# Mutating a nanobody against an ankyrin repeat protein

Our starting design is a nanobody of 113 residues, modelled against the helices and adjoining loops of an ankyrin repeat domain-containing protein from Flavobacteriaceae. Every structure and outcome here comes from computation, not from measurement.

Target: MTNVNPFCVSIAKGDIETVKKLIELGTNINEKSNGMTPAMYAAKFNRCDILKLLIANGAKLKVKSTKGMTAMKYAKLHKAVDAEKVLAEALAKKKK

Starting design: QVQLQESGGGLVQPGGSLRLSCAASGTIDDDNTLGWYRQAPGKERELVASILTEDFISYAESVEGRFTISRDNVKNTLYLQMNSLKPEDTAMYYCRDKDTGSWGQGTQVTVSS

Here is the predicted structure of the unmutated complex.
Amino acid sequence: MTNVNPFCVSIAKGDIETVKKLIELGTNINEKSNGMTPAMYAAKFNRCDILKLLIANGAKLKVKSTKGMTAMKYAKLHKAVDAEKVLAEALAKKKK
Amino acid sequence: QVQLQESGGGLVQPGGSLRLSCAASGTIDDDNTLGWYRQAPGKERELVASILTEDFISYAESVEGRFTISRDNVKNTLYLQMNSLKPEDTAMYYCRDKDTGSWGQGTQVTVSS
Repeated sequence: MTNVNPFCVSIAKGDIETVKKLIELGTNINEKSNGMTPAMYAAKFNRCDILKLLIANGAKLKVKSTKGMTAMKYAKLHKAVDAEKVLAEALAKKKK
Repeated sequence: QVQLQESGGGLVQPGGSLRLSCAASGTIDDDNTLGWYRQAPGKERELVASILTEDFISYAESVEGRFTISRDNVKNTLYLQMNSLKPEDTAMYYCRDKDTGSWGQGTQVTVSS
């Protein structure tokens, strides 16, 4: 994580208070860090509360990382079952 | 070119309540994230609340427990129920479609001292 920006580090660590403050300050919630979006980090580390927060603030869930993977793919690969459920709920309302 | 127009602002005493509405001139995509922002004199505009669906809502810490955001996708309208108002809630309130970047013109909320 040494080349991951502070926002995504806070997400990976599950520090929801810091994540909330950075969102309130206008952090770009879709900016990739080390090839992954904030939602992908939340999915990878099974941070379901943070993932819901990102979705509520406009997280793009269909984008792919530099490795060609979506947030759902990261959740499945890392057996992040709570993040999978959150992503499934959010994506079920999308038509494309 | 969907236009957003806020209403429901006004003067209220501390501890009072107001309900803000944001009407759209056309259809707002159900998949768009909508939000309320506010700007007090001399301060930066700040996020107050954000919503995608009833299951995906976020509030600024300063308003959590007092304000409730909701949306009506049939009427293409965004709401903000503001309870237990404080003088520090005095600001111009703006609605925003966070996917298109569109802003409303704002409605003034003044909580009397």

Numbering runs sequentially along each chain, without an antibody scheme. In the binder's second recognition loop, CDR2, Phe56 lies among target Lys52, Ile55, Ala56, Val86, Glu89 and Ala90, while Ser50 hydrogen-bonds to the backbone of target Ala56. Binder Thr33 in CDR1, Ser58 in CDR2 and Lys98 in CDR3 converge on target Asn57. Binder Asp99 forms a salt bridge with target Lys60, and the framework meets target Glu24.

## p.Lys98Gln

Does p.Lys98Gln damage binding to the target? It does; predicted binding suffers badly. Binder Lys98 donates a hydrogen bond to target Asn57, and with glutamine there the nanobody cannot be placed reliably. Glutamine can also donate hydrogen bonds, so lysine's longer reach or positive charge may be what matters. We keep the starting design.

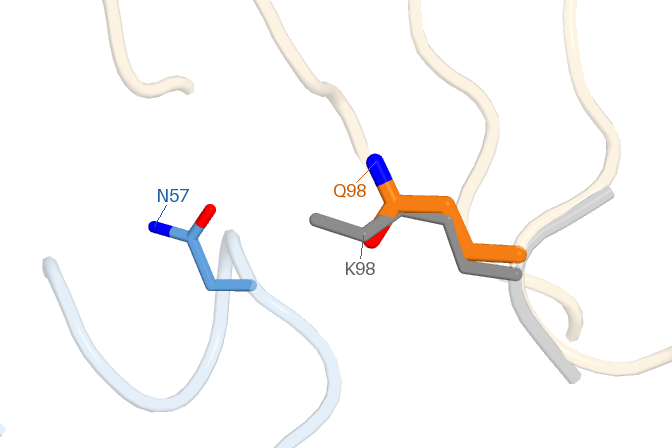
The site of p.Lys98Gln beside target Asn57, with the old side chain gray, the new one orange and the target blue. Here and below, any dashes link polar atoms that lie close in one sampled model; only those that persist from model to model count as bonds in the text.

## p.Phe56Asp

How does p.Phe56Asp look for binding? Very poor; modelled binding deteriorates sharply. The binder's phenyl ring covers a largely nonpolar patch that includes target Ile55, Val86 and Ala90, whereas the aspartate variant has no dependable pose. A short, charged side chain would probably leave that patch unfilled and be costly to pull out of water.

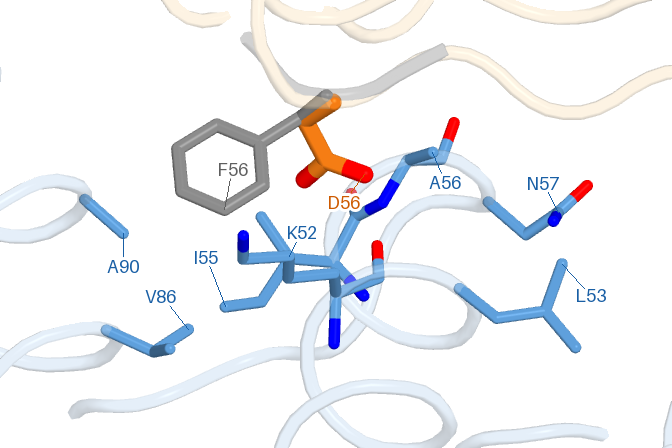
The p.Phe56Asp variant laid onto the earlier pose, near target Ile55, Ala56, Val86 and Ala90.

## p.Ile57Pro

Should we worry that p.Ile57Pro might wreck binding? Yes, binding is predicted to worsen greatly. Binder Ile57 only grazes target Ala56, so its contacts hardly explain why the whole placement becomes uncertain. Proline restricts the backbone and lacks an amide hydrogen, which could distort CDR2 right beside Phe56.

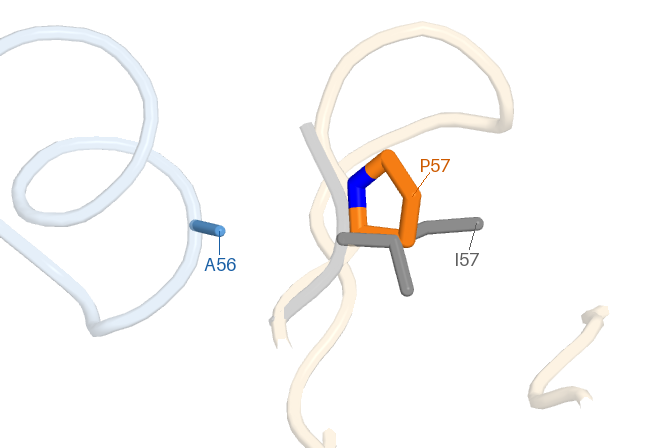
A close view of p.Ile57Pro with target Ala56.

## p.Thr33Gln and p.Phe56Met

If we make p.Thr33Gln and p.Phe56Met together, do we lose affinity? Yes, predicted affinity falls steeply. Beforehand, binder Thr33 rests against target Asn57 and Gly58, and binder Phe56 fills its patch; afterwards, no convincing complex emerges. Both replacements are more flexible, but this round alone cannot apportion the blame.

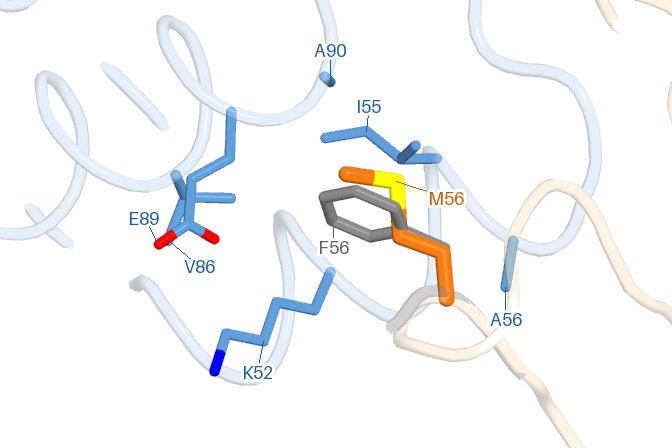
The p.Phe56Met site, with the variant laid onto the earlier pose, among target Lys52, Ile55, Val86 and Glu89.

## p.Thr33Ile

Does p.Thr33Ile hurt binding? Yes, in the model it hurts a great deal. Binder Thr33 sits against target Asn57 and Gly58, where a helix gives way to a loop, and the isoleucine variant finds no clear seat. Both replacements tried here are larger than threonine and lack its hydroxyl, so either feature could matter.

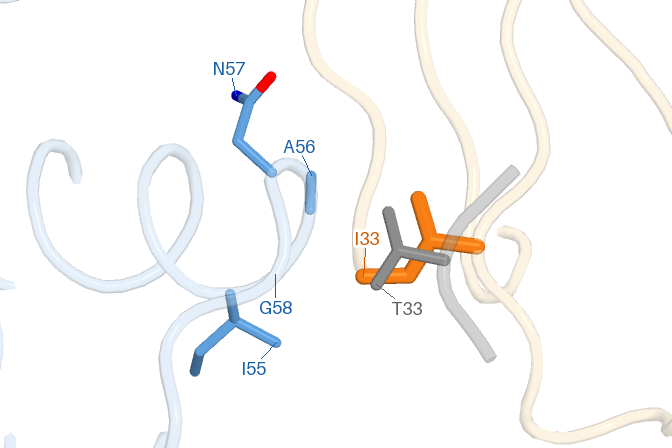
The p.Thr33Ile site beside target Ile55, Ala56, Asn57 and Gly58.

## p.Phe56Met

Would the nanobody bind better or worse after p.Phe56Met alone? Far worse, the prediction says. The ring's contacts across the target helices give way to an uncertain placement, so this mutation is damaging even with binder Thr33 intact. Methionine is hydrophobic too, which suggests that the patch also needs the ring's broad, rigid shape.

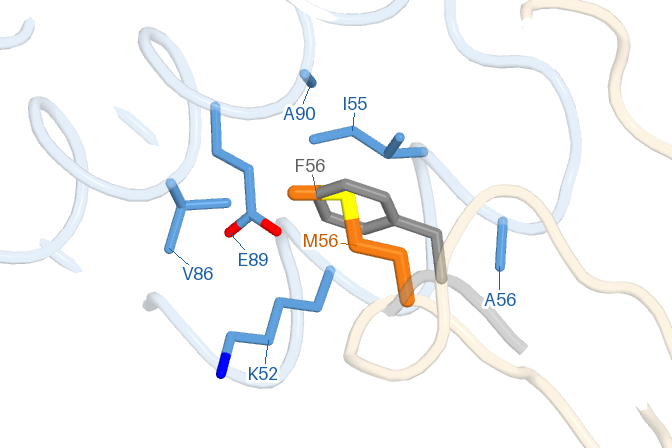
A close view of p.Phe56Met among target Lys52, Ile55, Ala56, Val86, Glu89 and Ala90.

## p.Ser58Arg

Is p.Ser58Arg damaging to binding? It is; computed binding suffers severely. Binder Ser58 hydrogen-bonds to target Asn57, while the arginine variant yields no trustworthy arrangement. Arginine may be too bulky here, or its charge may sit badly near target Lys20 and Ile23. The starting design is still the best design so far.

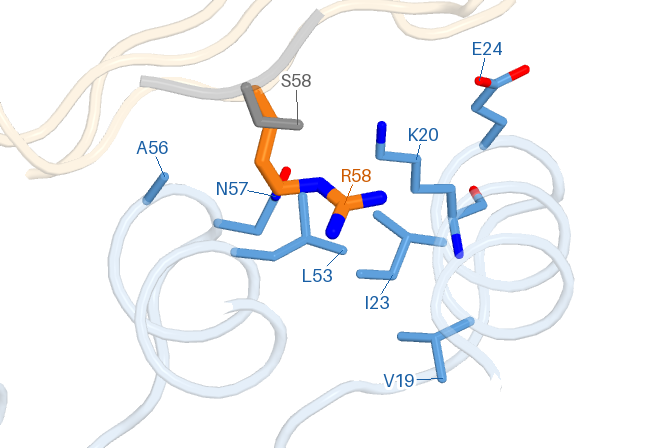
The p.Ser58Arg variant laid onto the earlier pose, near target Lys20, Ile23, Leu53 and Asn57.

## p.Asp55Asn

What are the prospects for p.Asp55Asn? Promising: predicted binding improves. Binder Asp55, in CDR2, has no lasting contact with the target, but asparagine lies against target Glu89 and hydrogen-bonds to it. The likely reason is that an amide can donate a hydrogen bond to a carboxylate that aspartate would repel. We carry this mutation forward.

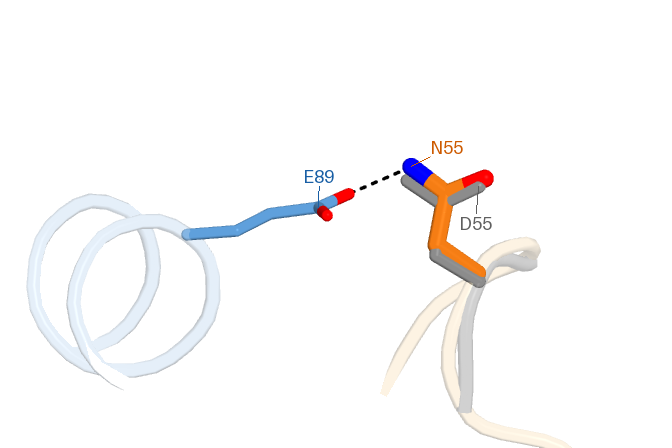
The p.Asp55Asn site with target Glu89.

## p.Ser58Met

Is there reason to fear for binding with p.Ser58Met? No, it is predicted to enhance binding greatly. Binder position 58 trades its hydrogen bond with target Asn57 for contact with target Lys20, Ile23 and Leu53. Methionine seems to reach a nonpolar surface that serine cannot, without arginine's charge.

Elsewhere, binder Ser50 switches its hydrogen bond from the backbone of target Ala56 to target Asn57, and framework Glu64 gains a salt bridge with target Lys20. The best design so far now carries Asn55 and Met58.

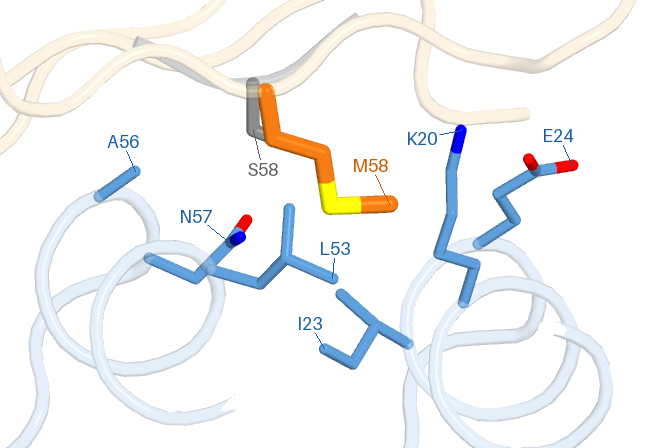
A close view of p.Ser58Met with target Lys20, Ile23, Leu53 and Asn57.

## p.Asn32His and p.Thr53Asn

Do we lose affinity by making p.Asn32His and p.Thr53Asn? No, we are predicted to gain it. Binder position 32 makes no persistent contact before or after, and position 53 gives up its contact with target Lys93. Binder Asp31 also leaves target Lys94, while binder Ser50 regains its hydrogen bond to the backbone of target Ala56. These contacts do not clearly explain the gain, and neither mutation can take sole credit. Both are carried forward.

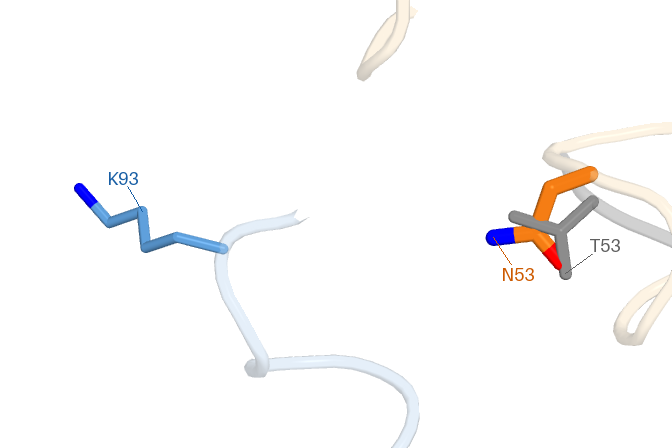
The p.Thr53Asn site with target Lys93.

## p.Asp30Asn and p.Asp99Ser

Do p.Asp30Asn and p.Asp99Ser hurt binding? Yes, they hurt modelled binding badly. The pose shifts, and binder position 30 exchanges contact with target Lys95 for a hydrogen bond to target Lys62. Binder position 99 loses its salt bridge with target Lys60, though serine still touches that residue and makes backbone-mediated hydrogen bonds with the target's Asn30 and Gly58.

Binder Asp31 gains bonds to the backbone of target Leu61 and Lys62, but binder Thr33 no longer rests on target Asn57 and Gly58, and framework Leu47 leaves target Glu24. The new hydrogen bonds apparently fail to repay these losses, and we keep neither mutation.

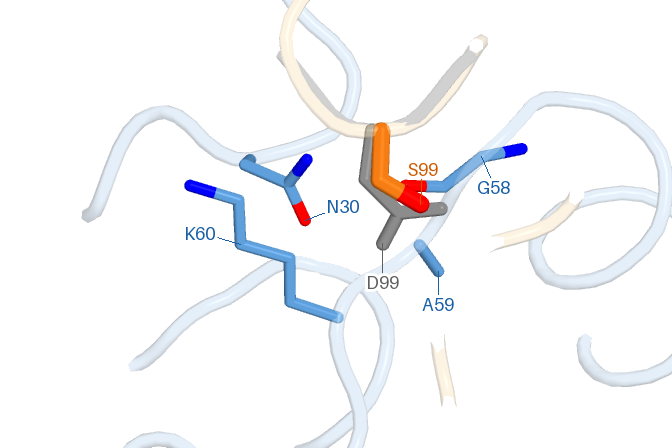
The p.Asp99Ser site, with the old binder laid onto the new pose, beside target Asn30, Gly58, Ala59 and Lys60.

## p.Thr33His and p.Ser50Pro

Would binding be better or worse after p.Thr33His and p.Ser50Pro? Worse, according to the model. Binder Thr33 by now hydrogen-bonds to the backbone of target Gly58; histidine bonds to that of target Ile55 instead, still touching Gly58 but not Asn57. Binder Pro50 touches target Asn57 but cannot donate serine's hydrogen bonds.

Framework Leu47 also loses target Glu24, while binder Asp30 gains contact with target Lys94 and binder Lys98 bonds to the backbone of target Asn57. Either mutation could be responsible, and both are dropped.

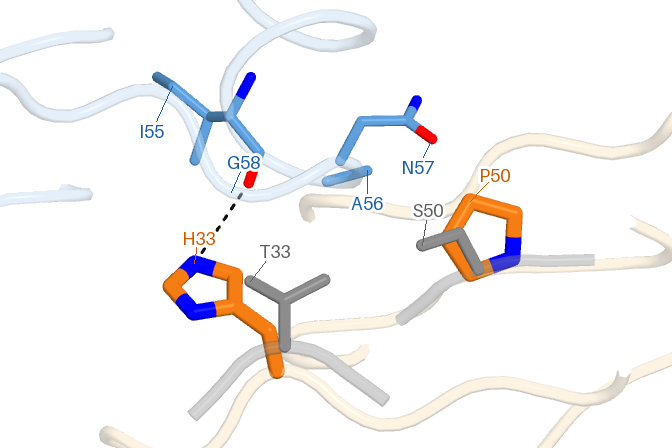
A close view of p.Thr33His and p.Ser50Pro with target Ile55, Ala56, Asn57 and Gly58.

## p.Met58Val

Would you expect p.Met58Val to damage binding? It does; predicted binding suffers heavily. Where methionine reaches target Lys20, Ile23 and Leu53, valine meets only target Ala56. The hydrogen bonds from binder Ser50 to target Asn57 and from the binder's Tyr59 backbone to target Lys20 disappear, as does framework Leu47's contact with target Glu24. Length seems to matter here alongside hydrophobicity, and Met58 stays.

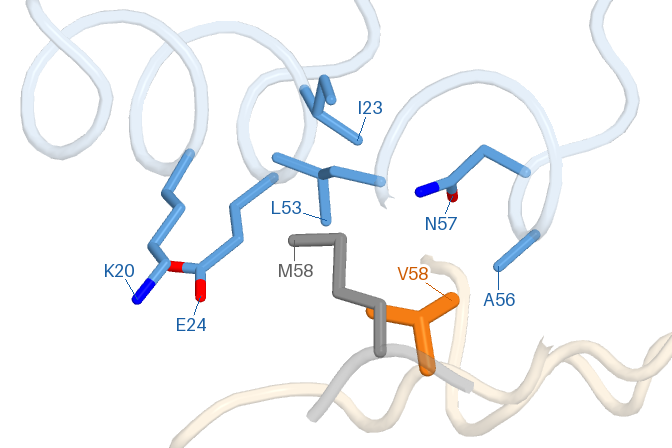
The p.Met58Val site with target Lys20, Ile23, Leu53 and Ala56.

## p.Ser50Trp

How does p.Ser50Trp look for binding? Very poor; computed binding drops a long way. Binder Ser50 hydrogen-bonds to target Asn57 and the backbone of target Ala56, and with tryptophan the model cannot settle on a complex. There is probably no room for so large a ring where the two proteins approach this closely.

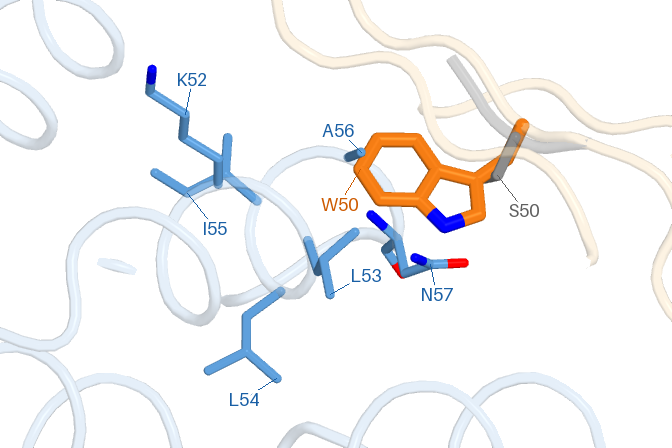
The p.Ser50Trp variant laid onto the earlier pose, near target Leu53, Ala56 and Asn57.

## p.Phe56Arg

Should p.Phe56Arg worry us? Yes, binding is expected to become much weaker. The binder loses the ring that lies against target Ile55, Val86 and Ala90, and no reliable placement remains. One might hope to pair arginine with target Glu89, but the mostly nonpolar surroundings and nearby target Lys52 probably disfavor it.

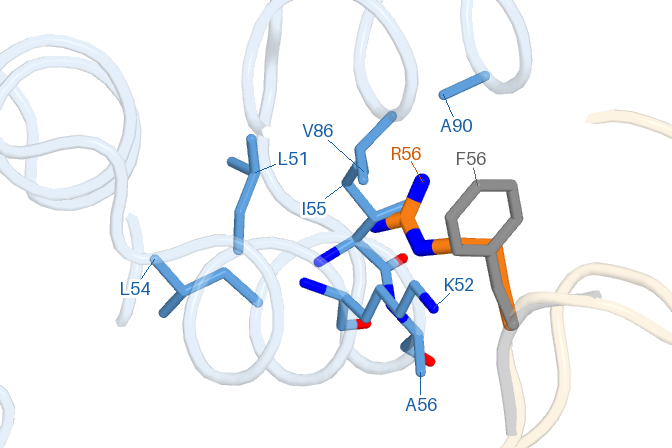
The p.Phe56Arg variant laid onto the earlier pose, among target Lys52, Ile55, Val86 and Ala90.

## p.Ser50Tyr and p.Phe56Ile

If we combine p.Ser50Tyr with p.Phe56Ile, do we lose affinity? Yes, modelled affinity falls sharply. The binder gives up both the small hydroxyl-bearing residue beside target Ala56 and Asn57 and the ring on the nonpolar patch, and its position becomes doubtful. Tyrosine may crowd one site while isoleucine underfills the other, but we cannot separate their effects.

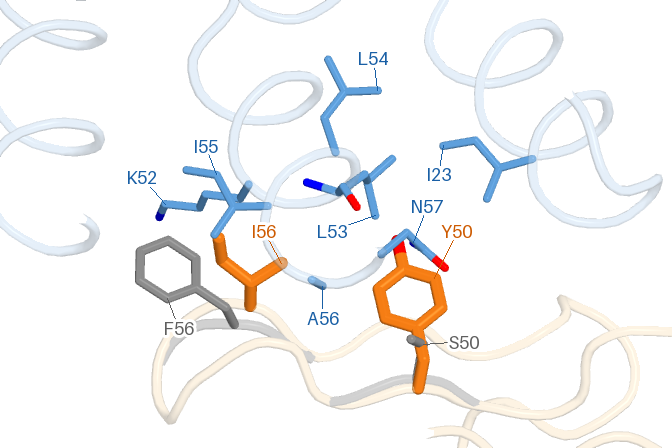
The variant with p.Phe56Ile and p.Ser50Tyr laid onto the earlier pose, near target Lys52, Ile55, Ala56 and Asn57.

## p.Asp30Ser

Does p.Asp30Ser hurt binding? No, predicted binding is essentially unchanged. Binder Asp30 touches target Lys95, near the end of the target chain, while serine holds no regular contact. That peripheral interaction appears to contribute little. With nothing gained, the best design so far keeps Asp30.

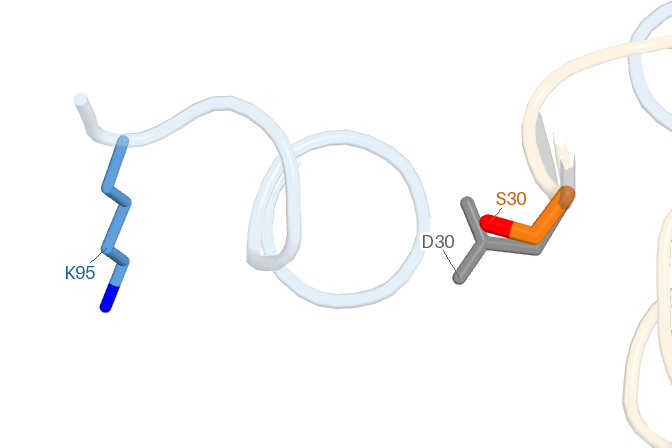
A close view of p.Asp30Ser with target Lys95.

## p.Leu52Ile

Would the nanobody bind better or worse after p.Leu52Ile? Much worse, by prediction. Binder Leu52 merely brushes target Ile55 and Ala56, yet its isomer leaves the complex poorly defined. The contacts do not account for this. Branching closer to the backbone may disturb the shape of CDR2.

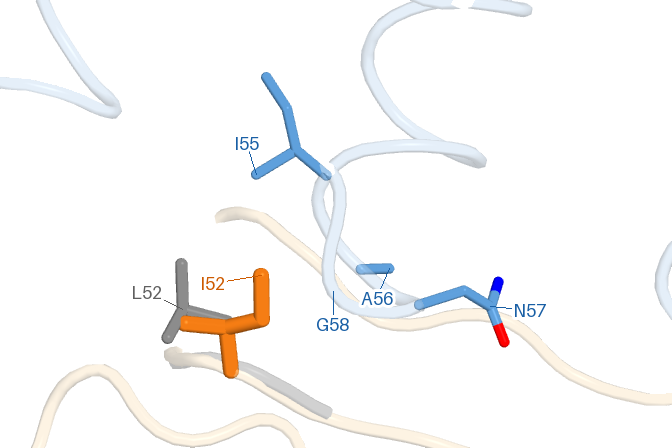
The p.Leu52Ile variant laid onto the earlier pose, beside target Ile55, Ala56, Asn57 and Gly58.

## p.Phe56Gln

Does p.Phe56Gln damage binding to the target? It does; expected binding suffers greatly. The binder's ring spans the patch from target Ile55 to Ala90, whereas the glutamine variant has no credible fit. Glutamine is uncharged, but it is polar and flexible, and like the other replacements it probably cannot reproduce a flat, nonpolar face.

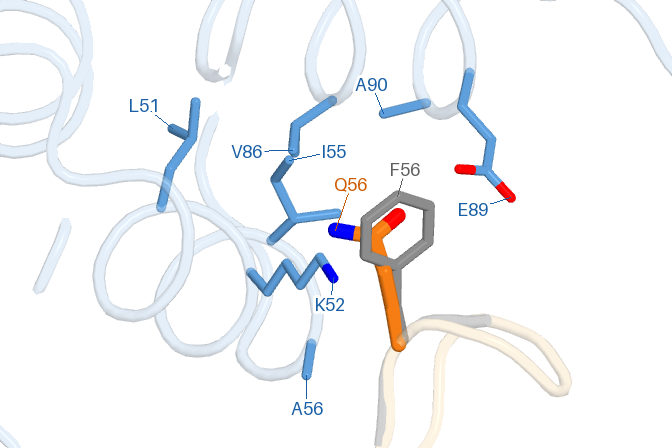
The p.Phe56Gln variant laid onto the earlier pose, among target Ile55, Ala56, Val86, Glu89 and Ala90.

## The resulting design and what the target wants

The best design overall carries p.Asn32His, p.Thr53Asn, p.Asp55Asn and p.Ser58Met. It is predicted to bind far better than the start, and its interface is modelled with confidence.

Final design: QVQLQESGGGLVQPGGSLRLSCAASGTIDDDHTLGWYRQAPGKERELVASILNENFIMYAESVEGRFTISRDNVKNTLYLQMNSLKPEDTAMYYCRDKDTGSWGQGTQVTVSS

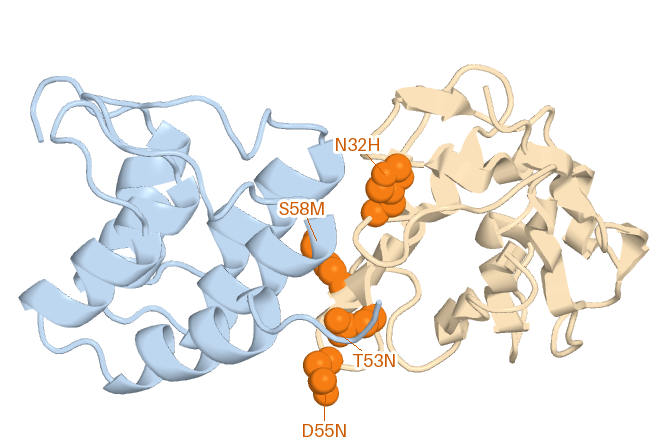
The whole final complex, with the target pale blue, the binder pale orange and side chains that differ from the start as orange spheres.

What, then, does this target want? The predictions favor an interface centred on the binder's CDR2: phenylalanine at 56 for the patch around target Ile55, Val86 and Ala90, a long, uncharged methionine at 58 reaching target Ile23 and Leu53, and a neutral hydrogen-bond donor at 55 facing target Glu89.

Around target Ala56, Asn57 and Gly58, they favor the binder's small hydroxyl-bearing Ser50 and Thr33, together with Lys98. The favored pose also has salt bridges from binder Glu64 to target Lys20 and from binder Asp99 to target Lys60, though neither is tested alone.

The predictions argue against charged, polar or aliphatic substitutes for binder Phe56, added bulk at 33 or 50, and arginine or valine at 58. They also disfavor proline at binder position 57 and isoleucine at 52, where residues that hardly meet the target may hold CDR2 in shape.